Scientist: An aspartate on a helix of Cohaesibacter 6-phosphogluconolactonase pairs with two lysines of our nanobody at once.

The enzyme, our target, is: MTETRVYPDRGSLAAGLAEQVAAELNKAIRKRGRATLAVPGGETPRAFLSELSLQNVEWDCVSVILTDEHFVPEASGHSNGRQVRTLLLQNLAAEAQFHPFYHEVSEPEDALPLIATDLHEILPIDVCILGMGTDTRVAALLPNSDQLEEALGLWAPTVMVVRDHEDGEPRFTLTAPVLERARKAHVLIVGEEKKVTLREAQKVGLVEDAPVRVILNRARATTIHYAD

The starting nanobody is: QVQLVESGGGLVQPGGSLRLSCAASGIIYKIAIAGWYRQAPGKQRELVARSGKILPPTYADSVKGRFTISRDNDKSTVYLQMNSLKPEDTAVYYCNIGYRVYRGGPFGDSWGQGTQVTVSS

The two are predicted to dock like this:
Amino acid sequence: MTETRVYPDRGSLAAGLAEQVAAELNKAIRKRGRATLAVPGGETPRAFLSELSLQNVEWDCVSVILTDEHFVPEASGHSNGRQVRTLLLQNLAAEAQFHPFYHEVSEPEDALPLIATDLHEILPIDVCILGMGTDTRVAALLPNSDQLEEALGLWAPTVMVVRDHEDGEPRFTLTAPVLERARKAHVLIVGEEKKVTLREAQKVGLVEDAPVRVILNRARATTIHYAD
Amino acid sequence: QVQLVESGGGLVQPGGSLRLSCAASGIIYKIAIAGWYRQAPGKQRELVARSGKILPPTYADSVKGRFTISRDNDKSTVYLQMNSLKPEDTAVYYCNIGYRVYRGGPFGDSWGQGTQVTVSS
């Protein structure tokens, strides 16, 4: 159940997705009294996050989480939490609750119990926003990683620390069971290189070879949003 | 810890009216969302009405046009005005409030103990 929406430009994608996500969040709130939004870091979602911050949502009822995070303080320019606070948690969306992955601990694994406690109270995700890497990664799920089998497993914890990235920096990541259970999922694709990569990932194949298949192959609806 | 005290239930004839109240006590920063649910014997609890701060209230199809949810944030109280009552409205009615203790804080969820509404001749 995958639908593709094509936009004239990246600004139209950002605005159109923000309107759709706002409607989905409000629908969740009308049905269940609250909503959980998961968002990624990186460059691609930045305009969308800013546009969403202006949308008329019952933001007091919204809990925001990340799909993945670097093990760095929010003062770092690499922090996805910093990006969320700067771009999303402003304007009307300032009232939303944000649940960071980063905690001031010696080892990132020491933060996992705190993160898991927060996630237990707010899962499943009502609206999940994902980017995709040119290697088909989503969240911090890397193809051919030794830790990927655990993160894809039926018994995977809700969040894991992965240490398989090329820069040697640990990452927090939502795991496959969490992503698969999201009520609504949106994959943001910009540019020709990622369009080609996505086309290859949409072919029949193993999730292990293309982690984006976690969200593409799930039973629930997933929408792809593309602009050149 | 937020506690909810419901009142206003009782016995009423068909076509009559009742006004339910739900007063929240405890430390809260704001009520984010409020709702009324009901449960008839042998049935599952169902949403009757829900009200947020900015969106129009939501009502079950069976009560639209007859019931009105409202809230008084200064008194931390939620109301359900029930008009044109029918025997099928007979149920225990529960108040539910989603709230914040402080800005940006955890979302809290509290339920009342329930108040009986009986509609019969």
């Amino acid at each position: 159940m995958t639908e593709t929406r094509v936009y004239p430009d990246r600004g139209s994608l950002a605005a159109g997705l923000a309107e759709q996500v706002a409607a989905e969040l409000n629908k969740a709130i009308r049905k269940r009294g609250r909503a959980t939004l998961a968002v990624p870091g990186g460059e691609t979602p930045r305009a969308f996050l800013s546009e969403l911050s202006l949308q008329n949502v019952e933001w007091d009822c919204v809990s925001v989480i990340l799909t993945d995070e670097h093990f760095v303080p929010e003062a770092s320019g690499h922090s996805n939490g910093r990006q969320v606070r700067t771009l999303l948690l402003q304007n009307l969306a300032a009232e939303a609750q944000f649940h960071p992955f980063y905690h001031e601990v010696s080892e990132p694994e020491d933060a996992l119990p705190l993160i898991a406690t927060d996630l237990h109270e707010i899962l499943p995700i009502d609206v999940c926003i994902l980017g995709m890497g040119t290697d088909t990664r989503v969240a911090a799920l890397l193809p051919n990683s030794d830790q990927l089998e655990e993160a894809l497993g039926l018994w995977a914890p809700t969040v894991m620390v992965v240490r398989d990235h090329e820069d040697g920096e640990p990452r927090f990541t939502l795991t496959a069971p969490v992503l698969e259970r999201a009520r609504k999922a949106h994959v943001l694709i910009v540019g020709e290189e990622k369009k080609v990569t996505l086309r290859e990932a949409q072919k029949v194949g193993l999730v292990e070879d293309a982690p984006v298949r976690v969200i593409l192959n799930r039973a629930r609806a997933t929408t792809i949003h593309y602009a050149d | 810890q937020v506690q909810l005290v419901e009142s206003g239930g009782g016995l009423v004839q068909p076509g009559g009216s009742l006004r339910l109240s739900c007063a929240a006590s405890g430390i809260i920063y704001k009520i984010a969302i409020a709702g009324w649910y009901r449960q008839a014997p042998g049935k599952q609890r169902e949403l009757v009405a829900r009200s947020g701060k900015i969106l129009p209230p939501t009502y079950a199809d069976s009560v639209k046009g007859r019931f009105t949810i409202s809230r008084d944030n200064d008194k931390s109280t939620v109301y359900l005005q029930m008009n044109s009552l029918k025997p099928e409205d007979t149920a225990v009615y529960y108040c539910n409030i989603g709230y914040r203790v402080y800005r940006g804080g955890p979302f809290g969820d509290s339920w009342g103990q329930g108040t009986q509404v009986t509609v019969s001749s």

Colleague: That is target Asp60, counting sequentially along each chain without antibody numbering. All structures and binding effects here are computed, and none has been tested experimentally. Each variant is compared with the best design so far, the parent sequence.

Scientist: In CDR3, Phe107 rests against target Arg34 and Cys61. Would a variant with tyrosine in its place be preferred?

Colleague: No, the parent sequence is predicted to bind better. Tyrosine keeps both contacts and hydrogen-bonds to the target's Gly33 backbone, which may not repay the cost of desolvating its hydroxyl.

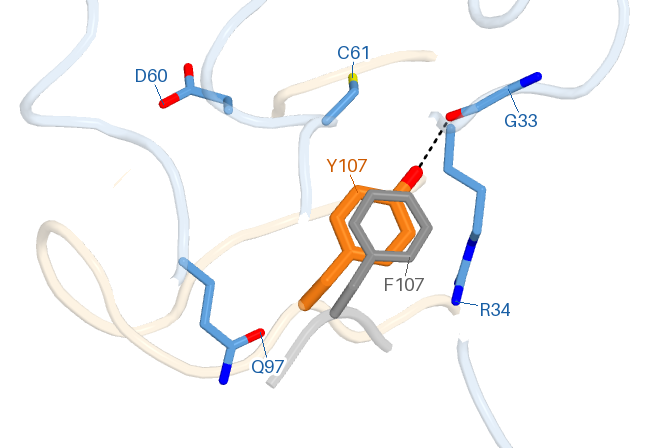
Tyrosine (orange) in place of Phe107 (gray), with target Gly33, Arg34 and Cys61 (blue). Here and below, any dashes link polar atoms that lie close in one sampled model; the description keeps to bonds found in a majority of the models.

Scientist: In CDR1, Lys30 pairs with target Asp60 and Glu95, and Ala32 touches that aspartate. Do arginine in place of Lys30 and proline in place of Ala32 make a better binder?

Colleague: Yes, they are predicted to, and both carry forward. Arginine retains the Asp60 salt bridge, while proline adds contact with target Cys61 and may stiffen the loop. Neither can be credited separately.

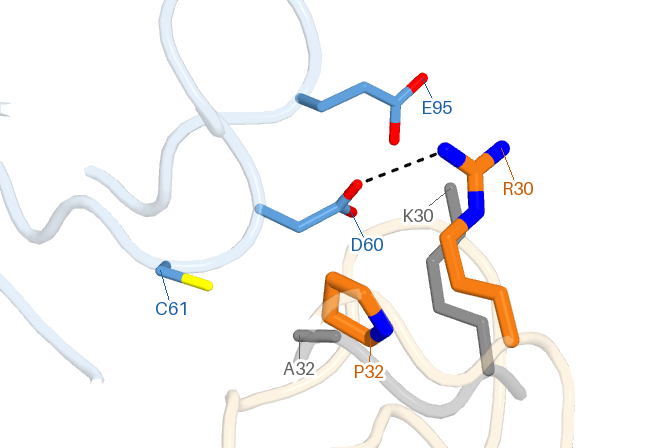
Arginine and proline at binder positions 30 and 32, with target Asp60, Cys61 and Glu95.

Scientist: Binder Ile33 touches target Cys61. Is it true that glutamine in its place leaves binding unaffected?

Colleague: No, predicted binding drops sharply. Glutamine touches target Gly33 as well as Cys61, so the contacts don't explain the loss.

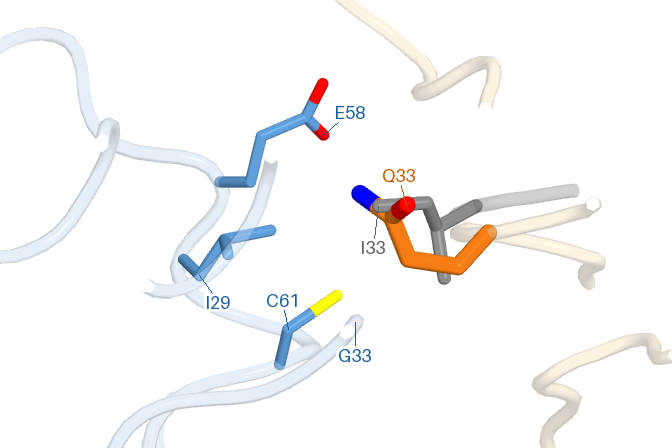
Glutamine in place of Ile33, with target Gly33 and Cys61.

Scientist: In CDR2, Leu55 lies against target Asn26, Ile29, Arg30 and Glu58; in CDR3, Arg103 pairs with target Glu95. Are glutamate in place of Leu55 and proline in place of Arg103 bad news?

Colleague: Yes, modeled binding weakens. Glutamate gains a salt bridge to target Arg30 but loses Ile29 and Glu58, and proline gives up Glu95. Either mutation could be responsible.

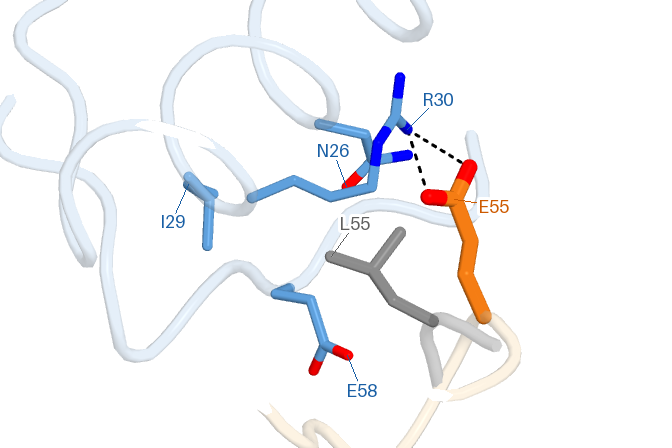
Glutamate in place of Leu55, with target Asn26, Ile29, Arg30 and Glu58.

Scientist: Binder Arg30, Pro32 and Arg100 all contact target Asp60. Would threonine, alanine and glycine in their respective places be preferred?

Colleague: No, the parent sequence is expected to bind far better. The variant has no reliable binding orientation, plausibly because two positive partners of that aspartate disappear together.

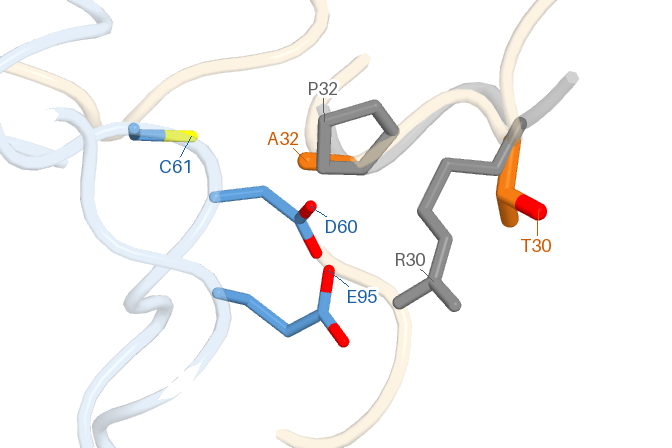
Threonine and alanine at binder positions 30 and 32, overlaid on the parent pose, with target Asp60, Cys61 and Glu95.

Scientist: Binder Arg30 and Arg103 pair with target Asp60 and Glu95, and binder Arg50 touches the target's own Arg30 and Gly33. Do alanine in place of binder Arg30, glutamine in place of Arg50 and isoleucine in place of Arg103 make a better binder?

Colleague: No, a far worse one by prediction, with no dependable placement. Removing three positive charges may weaken attraction to the site's acidic residues.

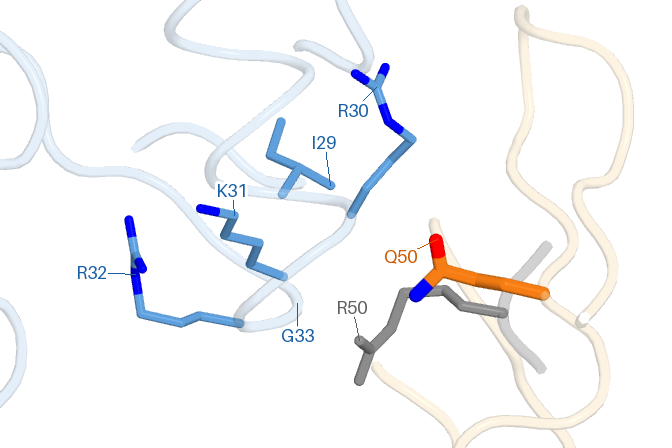
Glutamine in place of Arg50, with target Ile29 through Gly33.

Scientist: Binder Arg30 and Pro32 contact target Asp60, while Gly52 grazes target Glu58. Is binding unaffected by serine, leucine and arginine in their respective places?

Colleague: No, computed binding falls steeply, and the arrangement is uncertain. A lost salt bridge or crowding from the two larger side chains could contribute.

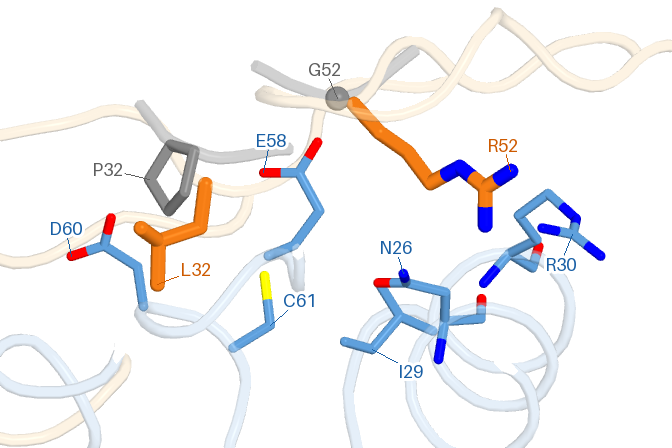
Leucine and arginine at binder positions 32 and 52, overlaid on the parent pose, with target Glu58, Asp60 and Cys61.

Scientist: Are leucine in place of Pro32, alanine in place of Gly52 and tyrosine in place of Phe107 bad news? The proline and phenylalanine share target Cys61, and the glycine sits beside target Glu58.

Colleague: Yes, very bad news for predicted binding. No trustworthy complex emerges. Each mutation adds bulk, so crowding is possible, and the tyrosine is already unfavorable alone.

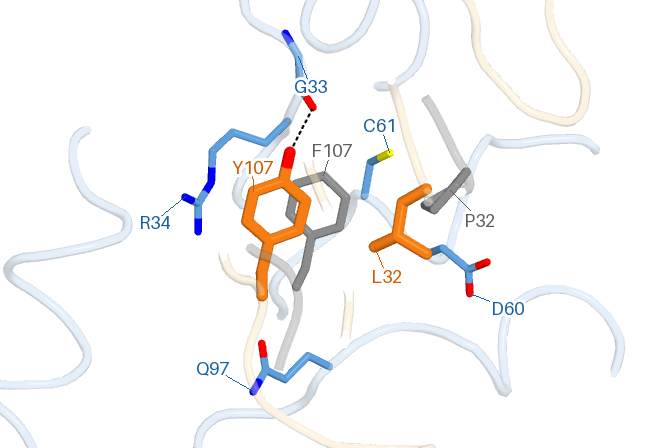
Tyrosine and leucine at binder positions 107 and 32, with target Arg34, Asp60 and Cys61.

Scientist: Binder Thr58 brushes target Arg30, Arg103 pairs with target Glu95, and Phe107 contacts target Arg34, Cys61 and Gln97. Would serine, asparagine and tryptophan in their respective places be preferred?

Colleague: No, predicted binding strongly favors the parent sequence. Tryptophan still packs but loses the backbone hydrogen bond to Gln97. Binder positions 100 and 103 both lose their salt bridges, suggesting a disturbed CDR3.

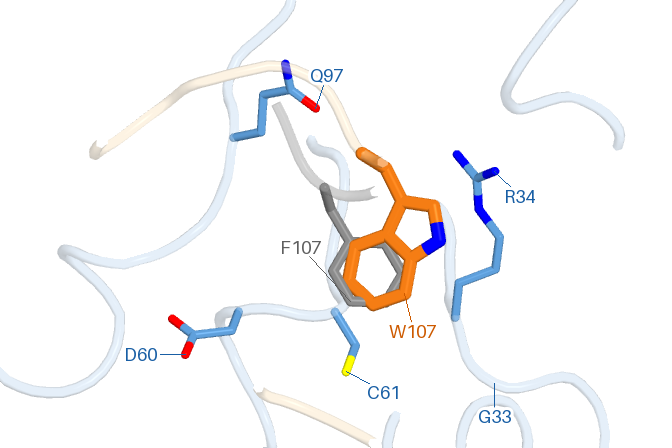
Tryptophan in place of Phe107, with target Arg34, Cys61 and Gln97.

Scientist: Binder Arg30 pairs with target Asp60, and Ile54 lies along target Asn56, Val57 and Glu58. Do aspartate in place of that arginine and methionine in place of Ile54 improve the binder?

Colleague: No, modeled binding is far worse. The new aspartate probably repels nearby Asp60, and methionine packs against only Asn56, though its backbone still bonds to Glu58.

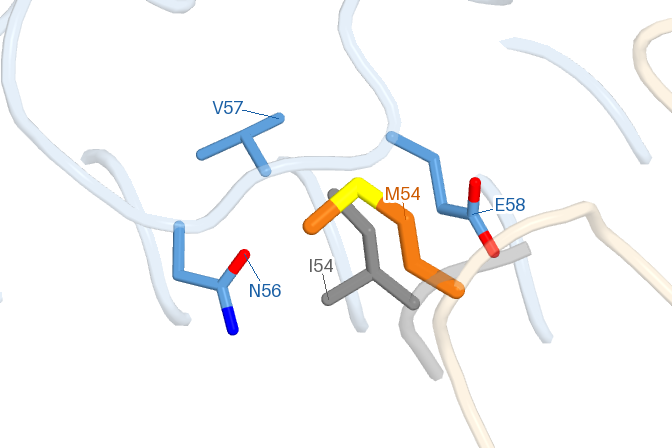
Methionine in place of Ile54, with target Asn56, Val57 and Glu58.

Scientist: Binder Ile54, Arg103 and Phe107 meet target Val57, Glu95 and Cys61, respectively. Is it true that glutamine, serine and glutamine in their places leave binding unchanged?

Colleague: No, it is expected to drop greatly. The glutamines make hydrogen bonds but lose the packing, and serine has no lasting contact. Polar bonds seem a poor substitute here.

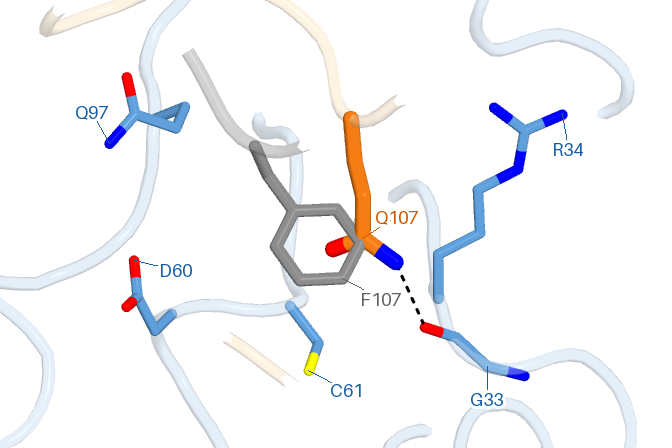
Glutamine in place of Phe107, with target Gly33, Arg34 and Cys61.

Scientist: Binder Leu55 touches target Asn26, Ile29, Arg30 and Glu58, while Thr58 just reaches that arginine. Are glutamine in place of Leu55 and lysine in place of Thr58 bad news?

Colleague: Yes, predicted binding declines. Lysine lies against target Arg30 and Lys31, where like charges may repel. Glutamine loses Ile29, and binder Arg103 loses its salt bridge.

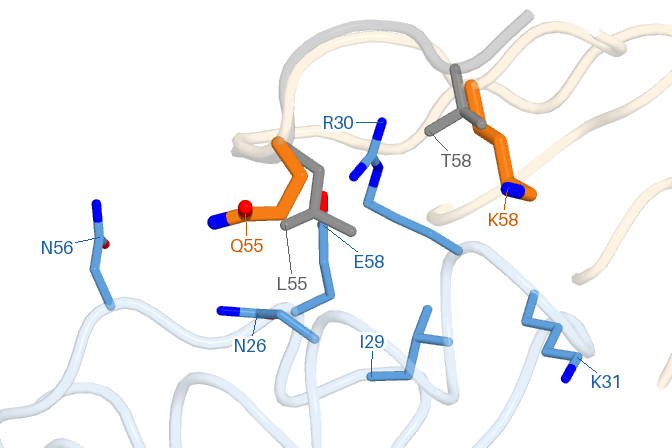
Glutamine and lysine at binder positions 55 and 58, with target Asn26, Arg30 and Lys31.

Scientist: Binder Ile33 touches target Cys61, Arg50 meets target Arg30 and Gly33, and Gly104 has no stable partner. Would glutamine, phenylalanine and asparagine in their respective places be preferred?

Colleague: Yes, this variant is predicted to bind better and becomes the parent sequence. Phenylalanine rests on target Ile29 and Arg30, glutamine bonds to the target's Gly33 backbone, and asparagine stays free. The binder's framework Tyr37 also bonds to the target's Arg30 backbone. Since this glutamine is harmful alone, its effect apparently depends on its companions, perhaps the phenylalanine.

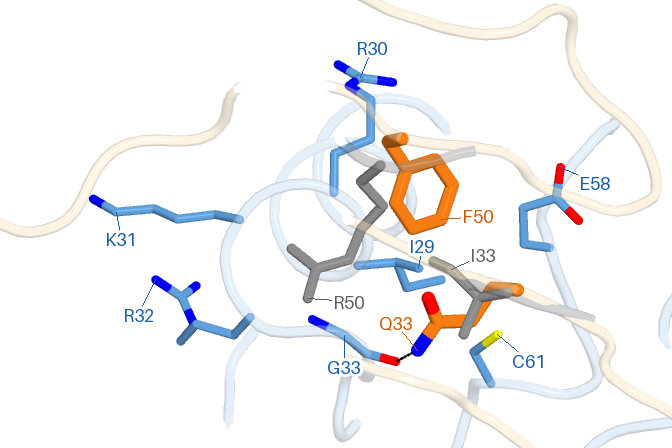
Phenylalanine and glutamine at binder positions 50 and 33, with target Ile29, Arg30, Gly33 and Cys61.

Scientist: Binder Leu55 now touches target Asn26 and bonds through its backbone to target Glu58. Does glutamate in place of Leu55, alone, make a better binder?

Colleague: Yes, by prediction, and it carries forward. Glutamate has no persistent contact to explain the gain. The effect may be indirect, as binder Phe50 gains target Glu58 and Ile54 gains target Val57. The earlier, weaker glutamate variant has a different parent sequence and also carries Pro103.

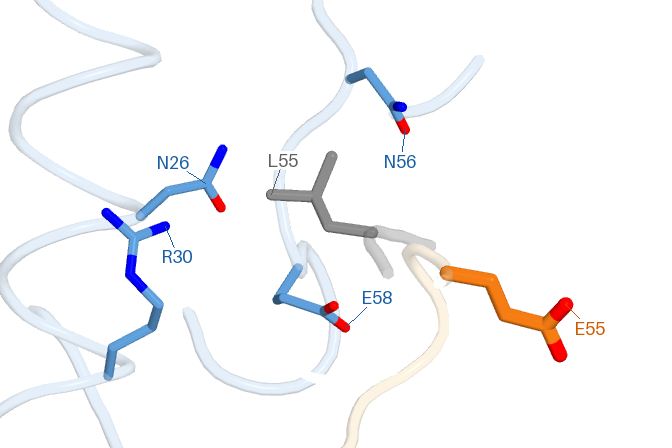
Glutamate in place of Leu55, with target Asn26, Arg30, Asn56 and Glu58.

Scientist: Binder Ile54 packs along target Asn56 through Glu58, with a backbone bond to the latter, and Pro106 skims target Gln97. Are proline in place of Ile54 and glutamate in place of Pro106 bad news?

Colleague: Yes, computed binding is much weaker, without a convincing docked position. Proline lacks an amide hydrogen and might break that bond, but glutamate could also contribute.

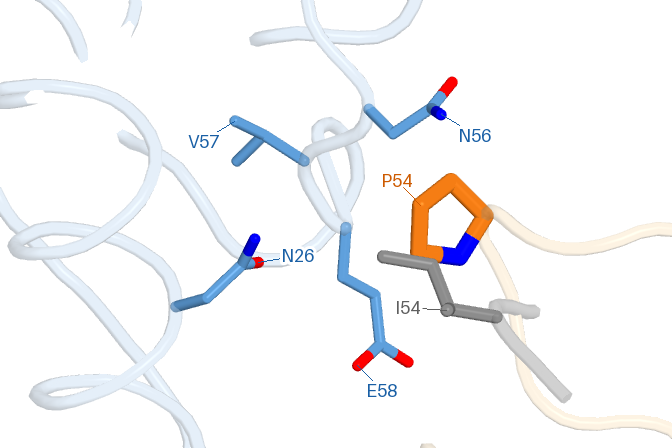
Proline in place of Ile54, with target Asn56, Val57 and Glu58.

Scientist: Binder Arg30 bridges target Asp60 and Glu95, and Gln33 meets target Gly33 and Cys61. Would serine in place of that arginine and lysine in place of Gln33 leave binding unaffected?

Colleague: No, predicted binding plunges, and the geometry is unresolved. Serine cannot form those salt bridges, and lysine may fit poorly against two uncharged residues.

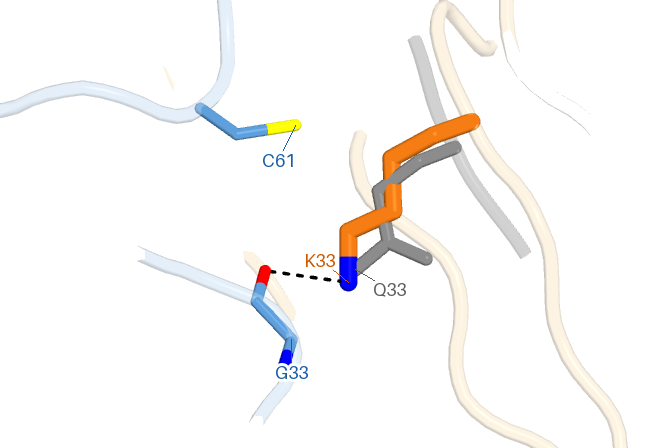
Lysine in place of Gln33, with target Gly33 and Cys61.

Scientist: Which design is best overall?

Colleague: The one carrying Arg30, Pro32, Gln33, Phe50, Glu55 and Asn104. Its interface is confidently modeled, and it is predicted to bind far better than the start.

Its sequence is: QVQLVESGGGLVQPGGSLRLSCAASGIIYRIPQAGWYRQAPGKQRELVAFSGKIEPPTYADSVKGRFTISRDNDKSTVYLQMNSLKPEDTAVYYCNIGYRVYRNGPFGDSWGQGTQVTVSS

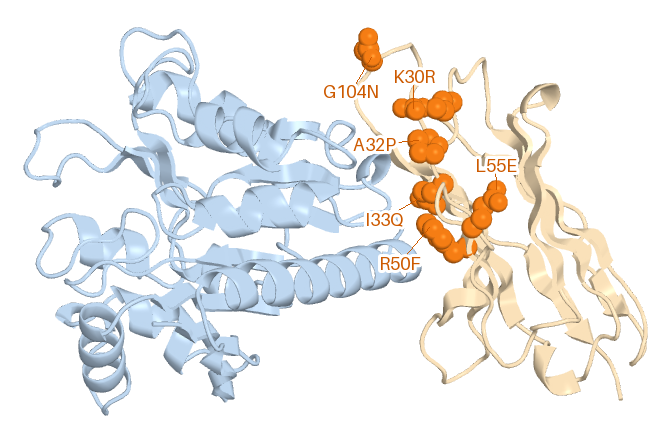
The final complex, with the target pale blue, the binder pale orange and side chains differing from the start as orange spheres.

Scientist: What does this target want from a binder?

Colleague: The predictions favor positive side chains around target Asp60 and Glu95, supplied by binder Arg30, Lys53 and Arg100, with compact Pro32 alongside. They also favor nonpolar packing: Ile54 along target Asn56 through Glu58, with its backbone bond intact, and Phe107 against target Arg34 and Cys61. Binder Phe50, on target Ile29 and Arg30, and Gln33, at target Gly33, are favored in a combination that includes Asn104. In that setting, glutamate is preferred to leucine at binder position 55.

They disfavor tyrosine at binder position 107 and glutamine at 33 on its own. Variants that strip positive charge from position 30, enlarge Gly52 or replace Ile54 also fare badly, though each carries other mutations that may share the blame.